# Fitting a helical minibinder to human Hikeshi

An isoleucine on a proline-containing loop was the most distinctive residue of this site on human Hikeshi (HIKESHI), offering a branched, greasy side chain outside any helix or strand. The surrounding surface mixed other hydrophobic residues with polar and charged ones.

Target sequence: MFGCLVAGRLVQTAAQQVAEDKFVFDLPDYESINHVVVFMLGTIPFPEGMGGSVYFSYPDSNGMPVWQLLGFVTNGKPSAIFKISGLKSGEGSQHPFGAMNIVRTPSVAQIGISVELLDSMAQQTPVGNAAVSSVDSFTQFTQKMLDNFYNFASSFAVSQAQMTPSPSEMFIPANVVLKWYENFQRRLAQNPLFW

Starting minibinder, 97 residues: SDRYELIRKAKLAAKWLRLALEMARQGNTEGAKLAIENAIMLLRRIEELATTPEEEEIVEQAIEAAQEALQLLEQGKPDEVEEILQEAIELLEELIQ

Modelled complex:
């Protein structure tokens, strides 16, 4: 249902489902991470009237998880970029994960996604420094993410001789990915906030 | 309260089943199966919260209907899934009352 991307790392597409409405990604070496992207894979949408609250967690001095609300993903906004570098010393907030038996490695941070009613999400306030705070930081992260996406997607390119011909299977020519990448970079250079 | 939590989970389960119905109508069998599986997880939690024989029977029937819908999707019978999913939704609506 969800993906998680950090610039310079492989995309995570296999969230740990820890409850019927809760999903977790592990972020090893979290101290080197400035931004994280959370997005919907497109396998299924949220049910009508629902969305996802996105949390970041790291262990406190006692090894207890500290959860902070980063923001939201919805059918109308199926991806979001969050700055986490400023959150590692923040105070915990109310969160739905505190009662969960989540297995956790002490040096690993986590992204938690809670599937919730939109009305309930509208009453929550994300931590104020979680949003992308500057055009320069966001533009640099976006360019690094695009480079990572292009390199990742290009590794799956196949020649026509290697493909199974079928109208029920769709393939993306590798040059389409490059054209998308170049167009997105031009749009960012013209307006870094177009996304 | 346990009653409040039961109703909340029943509403959420009904939302997943309505998504499954929509996915089945669009021919998205995998999406329909995933949505039904999430609903069954919620129904099992509702079963733990049920305190009356009436609540227990309604939840058991809803689980059976949801499991039959999964089997019909695996058999390639999406038209028959619609009626079973609607039955499960109606059972959850009774539980919410």
């Amino acid at each position: 249902m969800f993906g998680c991307l950090v610039a310079g790392r492989l995309v995570q597409t296999a969230a740990q489902q820890v409850a019927e409405d809760k999903f977790v990604f592990d972020l090893p070496d979290y101290e080197s991470i400035n931004h994280v992207v959370v997005f919907m894979l497109g396998t299924i949408p949220f049910p009508e009237g629902m969305g996802g609250s996105v949390y970041f967690s790291y262990p406190d001095s006692n090894g207890m998880p500290v959860w902070q609300l980063l923001g939201f993903v919805t059918n109308g906004k199926p991806s979001a970029i969050f700055k986490i570098s400023g959150l590692k010393s923040g105070e915990g907030s109310q969160h739905p994960f505190g009662a969960m038996n989540i297995v956790r490695t002490p040096s690993v941070a986590q992204i938690g996604i809670s599937v919730e009613l939109l009305d309930s999400m509208a009453q929550q306030t994300p931590v104020g420094n979680a949003a992308v705070s500057s055009v320069d930081s966001f533009t640099q992260f976006t360019q690094k993410m695009l480079d990572n996406f292009y390199n990742f997607a290009s590794s799956f390119a196949v020649s026509q001789a290697q493909m199974t011909p079928s109208p029920s299977e769709m393939f993306i020519p590798a040059n389409v990915v490059l054209k998308w990448y170049e167009n997105f970079q031009r749009r960012l250079a013209q307006n870094p906030l177009f996304w | 309260s346990d009653r409040y939590e039961l109703i909340r989970k029943a509403k959420l389960a009904a939302k997943w089943l309505r998504l499954a119905l929509e996915m089945a109508r669009q021919g998205n069998t995998e999406g329909a199966k995933l949505a039904i599986e999430n609903a069954i997880m919620l129904l099992r939690r509702i079963e733990e919260l049920a305190t009356t024989p009436e609540e227990e029977e309604i939840v058991e029937q809803a689980i059976e209907a949801a499991q039959e819908a999964l089997q019909l999707l695996e058999q390639g019978k999406p038209d028959e899934v619609e009626e079973i999913l609607q039955e499960a939704i109606e059972l959850l609506e009774e539980l919410i009352q």

Nothing here was measured at the bench: structures and binding outcomes alike were computed. Each variant was compared with the parent, meaning the best design up to that point, and every swap was made in the binder. The starting design had no reliably predicted placement on Hikeshi.

## Positions 16 and 38, across the two helices

Trp16Met, in helix 1, came out behind the parent in the prediction. It exchanged a broad aromatic ring for a slimmer, flexible side chain. Neither design could be placed on the target with confidence, so there were no contacts to explain the difference. Trp16 stayed.

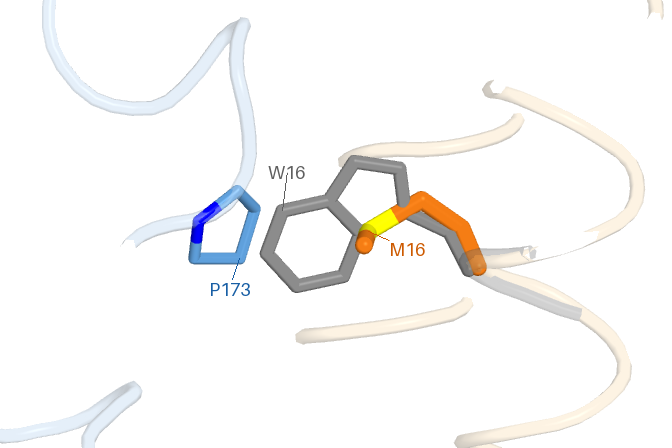
Trp16Met near target Pro173, with the parent laid onto the variant's pose, the old side chain in gray, the new one in orange and the target residue in blue. In every panel, a dashed line is a polar contact in that particular model; the description keeps to bonds found in a majority of the models.

Asn38Trp, in helix 2, scored below the parent. The binding geometry remained uncertain, so simply putting a large aromatic group in place of the small amide was not enough to settle it. The swap was dropped.

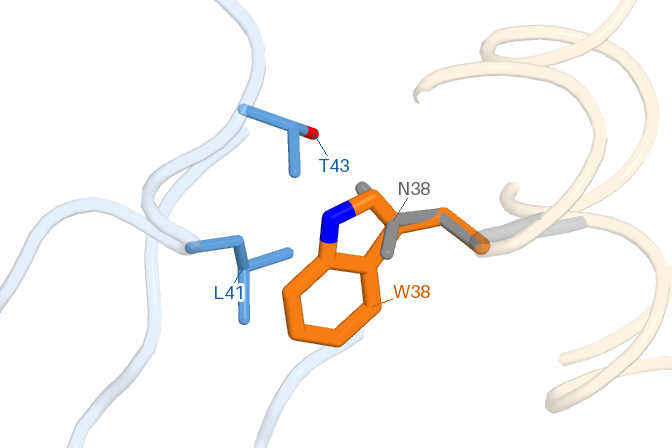
Asn38Trp with target Leu41 and Thr43, the parent overlaid on the variant's pose.

Asn38Tyr came out ahead in the prediction. The binder now had a defined placement, with Tyr38 resting against target Phe23, on a strand, and target Ile44, the loop isoleucine. A phenol ring can cover hydrophobic surface that asparagine cannot. Since tryptophan had not helped, the likely advantage was tyrosine's particular size and shape. This variant became the parent.

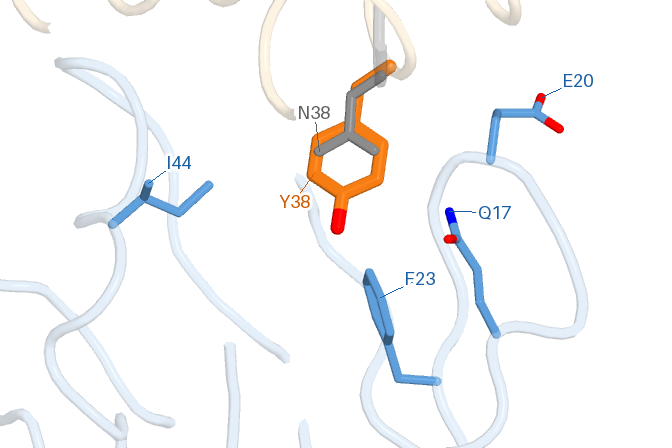
Asn38Tyr with target Gln17, Glu20, Phe23 and Ile44.

Tyr38Ser scored far below that new parent. The ring that had touched target Phe23 and Ile44 was gone, and so was any dependable placement. Serine retains a hydroxyl but has little reach or nonpolar surface, which suggested that the ring was the important part of tyrosine. Tyr38 was kept.

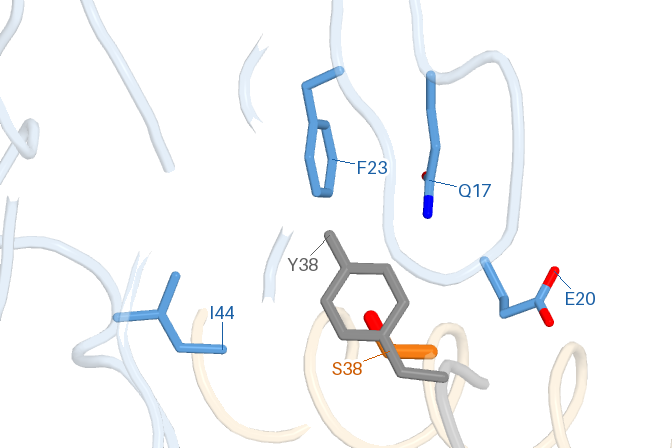
Tyr38Ser shown alongside target Gln17, Glu20, Phe23 and Ile44.

## Position 41 and the polar edge

Met41Glu, further along helix 2, finished about level with the parent. Methionine had lain against target Gln17 and Glu20, whereas glutamate touched only Glu20, and the salt bridge from binder Arg45 to that same residue disappeared. Elsewhere, binder Leu19 picked up target Ile44 and binder Tyr38 reached target Met1. These gains and losses may have offset one another, and the parent was unchanged.

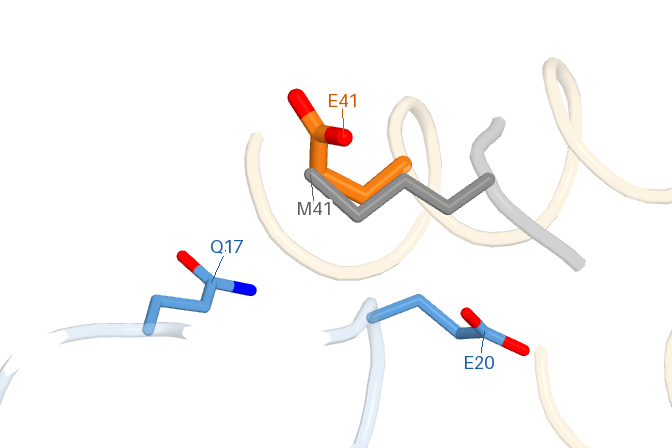
Met41Glu beside target Gln17 and Glu20.

Met41Asn also scored about the same as the parent. The shorter amide only grazed target Gln17 and Glu20, and binder Arg45 again lost its salt bridge. Apparently neither that bridge nor methionine's packing was indispensable in this setting. The swap was not carried forward.

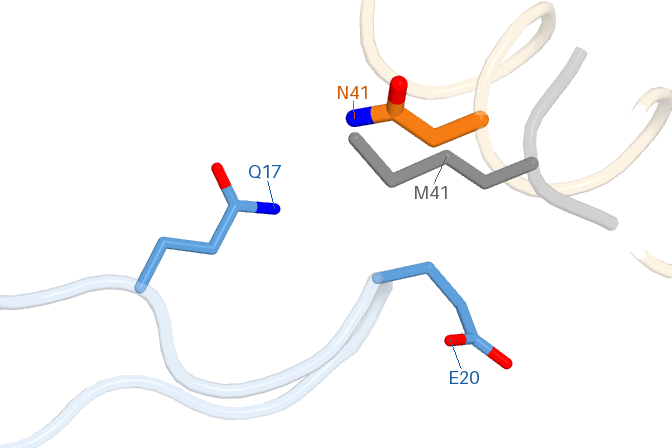
Met41Asn with target Gln17 and Glu20.

Met41Tyr fell far behind in the prediction. Where methionine had fitted against target Gln17 and Glu20, tyrosine left the whole complex poorly defined. A bulky, rigid ring may have been hard to accommodate at this edge, although there was no trustworthy geometry to confirm a clash. The parent kept methionine.

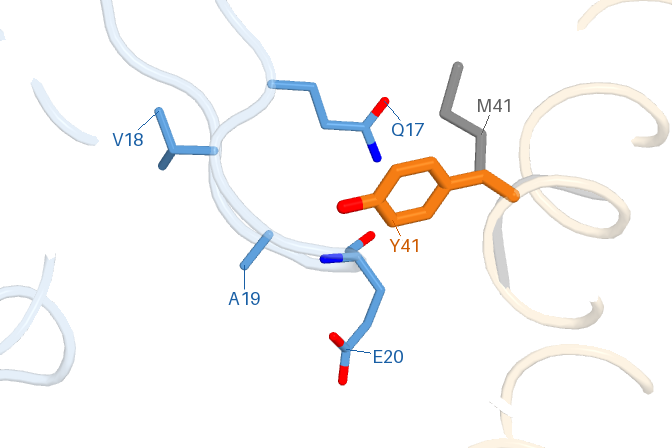
Met41Tyr with target Gln17, Val18, Ala19 and Glu20, the parent superimposed on the variant's pose.

Met41Gln scored far above the parent. In place of methionine's nonspecific packing, glutamine made a hydrogen bond to target Gln17.

The series suggested that both length and chemistry mattered. Asparagine has the same amide but is one carbon shorter. Glutamate has the reach, but normally cannot donate a hydrogen bond and brings negative charge near target Glu20. Methionine lacks the amide, and tyrosine is much bulkier. Gln41 joined Tyr38 in the parent.

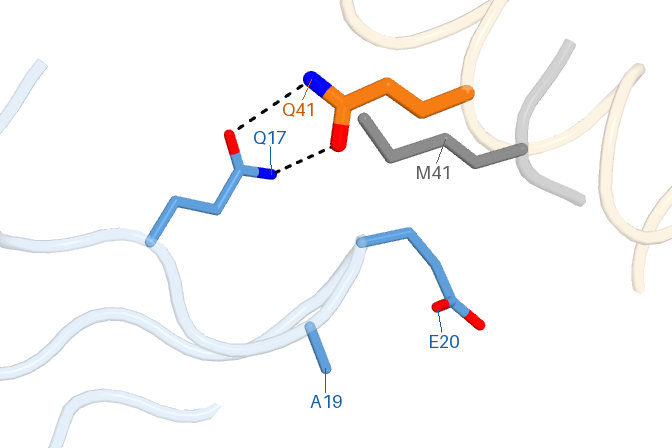
Met41Gln next to target Gln17, Ala19 and Glu20.

## The helix 1 face and the flanks of helix 2

Lys15Met, in helix 1, came out far behind in the prediction. Lysine had been doing double duty, leaning on target Met50 and Leu117 while hydrogen bonding to the backbone of target Glu48. With methionine, the binder could no longer be positioned reliably. Methionine can imitate lysine's greasy stem but not its charged amino group, so losing that tip was a plausible cause. Lys15 was retained.

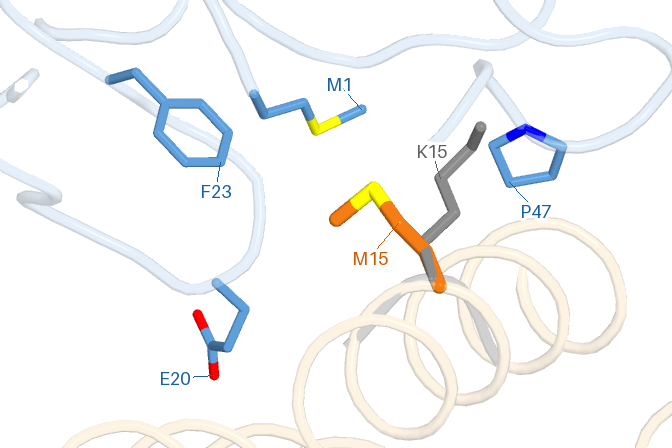
Lys15Met with target Met1, Glu20, Phe23 and Pro47, the parent laid onto the variant's pose.

The variant combining Met23Phe, Asn28Thr and Leu42Lys scored far below the parent. Beforehand, Met23 in helix 1 had contacted target Pro45, Asn28 in a binder loop had brushed target Thr43, and Leu42 in helix 2 had sat against target Glu20. Afterward, no convincing arrangement emerged. Lysine near an acidic residue might look attractive on paper, but any benefit did not rescue this combination. None of the swaps was tested alone, so none could be singled out, and all were discarded.

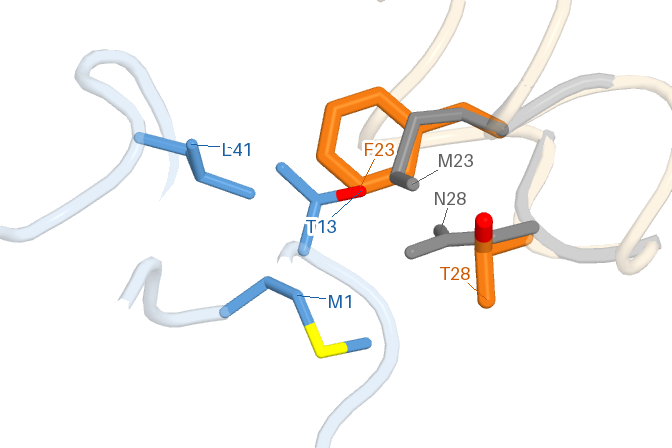
Met23Phe and Asn28Thr with target Met1, Thr13 and Leu41, the parent overlaid on the variant's pose.

Together, Leu12Val, Trp16Asp and Arg45Asn landed far behind in the prediction. In the parent's helix 1, Leu12 had touched target Met50 and Leu117, while Trp16 had covered target Met1, Ile44 and Pro47. In helix 2, Arg45 had lain along target Glu20 and formed a salt bridge with it.

The variant's placement was unresolved. Shortening a hydrophobic side chain, putting a carboxylate against a greasy patch and removing a positive charge could each have contributed, but their effects could not be separated. The parent stood.

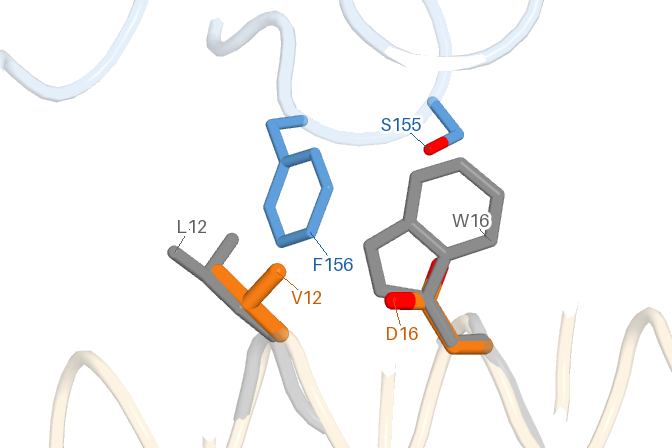
Trp16Asp and Leu12Val with target Ser155 and Phe156, the parent superimposed on the variant's pose.

Arg45Gln alone scored far below the parent. Arginine's packing and charge pairing with target Glu20 gave way to an uncertain binding geometry. The salt bridge by itself was an incomplete explanation, because Met41Glu and Met41Asn had both lost it with little change in outcome. Arginine's long side chain or its overall positive charge may have mattered, but the contacts did not settle the question. Arg45 remained.

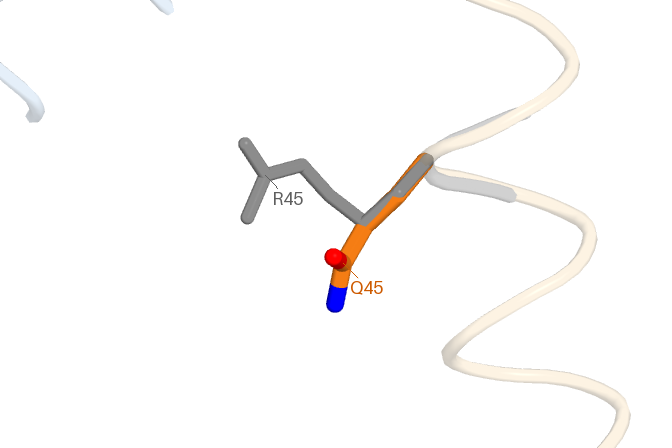
Arg45Gln with the parent laid onto the variant's pose and no target residue near enough to be drawn.

## Helix 1 and the surface around target Leu117

Arg8Tyr, Leu12Met, Met23Ile and Gly31Ala, made together, came out far ahead in the prediction. Early in helix 1, Arg8 had made no consistent contact with the target. Tyr8 nestled against target Leu117 and Ser120, hydrogen bonding to Ser120 and to the backbone of Leu117. Binder Met12 kept leucine's contacts with target Met50 and Leu117 and extended to Asp21 and Glu116. At binder position 23, the contact shifted from target Pro45 to Ile44. Ala31 in helix 2, like the glycine before it, only skimmed target Thr43 and Ile44.

Unchanged residues adjusted too. Binder Lys11 reached target Leu117, and binder Lys9 formed a salt bridge with target Asp21, although it also approached the like-charged target Lys22. Binder Tyr38 lost touch with target Ile44, and binder Arg45 gave up its salt bridge to target Glu20. Broader coverage by helix 1 was a reasonable reading of the gain, but the credit belonged to the set. All four swaps entered the parent.

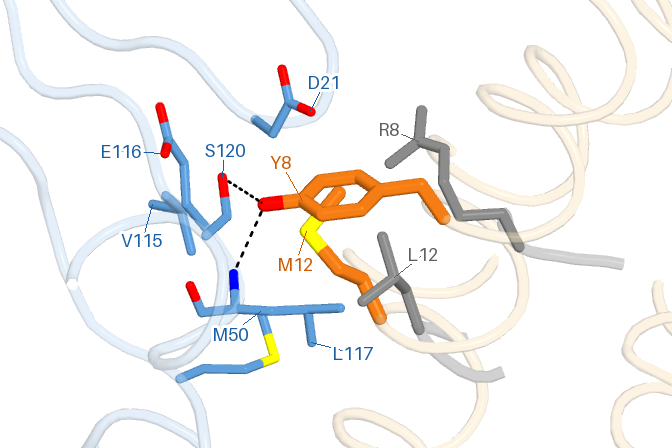
Leu12Met and Arg8Tyr with target Asp21, Met50, Val115, Glu116, Leu117 and Ser120.

Tyr8Asn was roughly even with that parent in the prediction. Asparagine still touched target Leu117, but lost the hydrogen bonds and the contact with target Ser120, while binder Tyr38 gained a contact with target Met1. Appealing as Tyr8's interactions looked, they were apparently not needed to preserve the preceding gain. With no improvement from the swap, Tyr8 stayed.

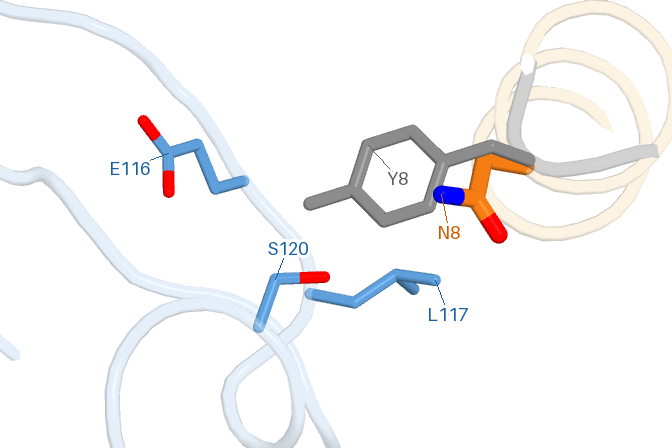
Tyr8Asn beside target Glu116, Leu117 and Ser120.

## The interface as a whole

The best design carried Arg8Tyr, Leu12Met, Met23Ile, Gly31Ala, Asn38Tyr and Met41Gln. It scored far above the starting design, and its interface was predicted with confidence.

Final sequence: SDRYELIYKAKMAAKWLRLALEIARQGNTEAAKLAIEYAIQLLRRIEELATTPEEEEIVEQAIEAAQEALQLLEQGKPDEVEEILQEAIELLEELIQ

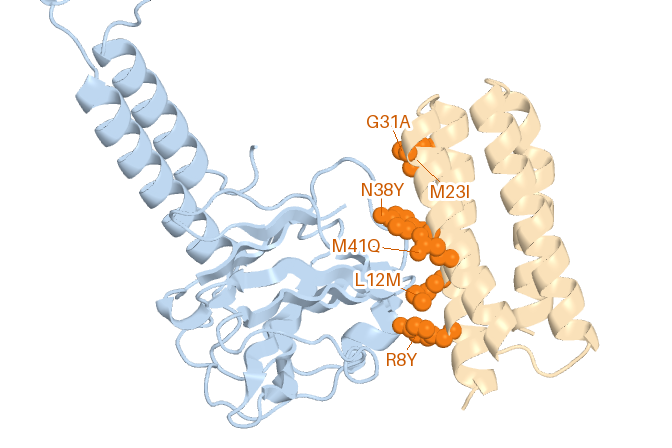
The whole final complex, with Hikeshi in pale blue, the binder in pale orange and the side chains that differ from the start as orange spheres.

On helix 2, the predictions favored tyrosine at position 38 against target Phe23, glutamine at 41 to hydrogen bond with target Gln17, and arginine at 45 alongside target Glu20. On helix 1, they favored lysine at 15, which in the final model lay against target Pro47, Met50 and Leu117, and tryptophan at 16, over target Met1, Ile44, Pro47 and Met50. Each preference had support from a single swap, though tryptophan's came before the placement was defined.

The favored model also surrounded target Ile44 with the binder's nonpolar Leu19, Ile23 and Leu34, set Met12 against target Met50 and Leu117, and paired Lys9 with target Glu20 and Asp21. Those roles were not tested individually. Binder position 8 accepted either tyrosine or asparagine.

The predictions disfavored a small polar residue or tryptophan at binder position 38, tyrosine at 41, methionine at 15 or 16, and glutamine at 45. Overall, they favored well-sized hydrophobic side chains over Hikeshi's greasy loop and its neighbors, with long polar or positive ones along the acidic edge.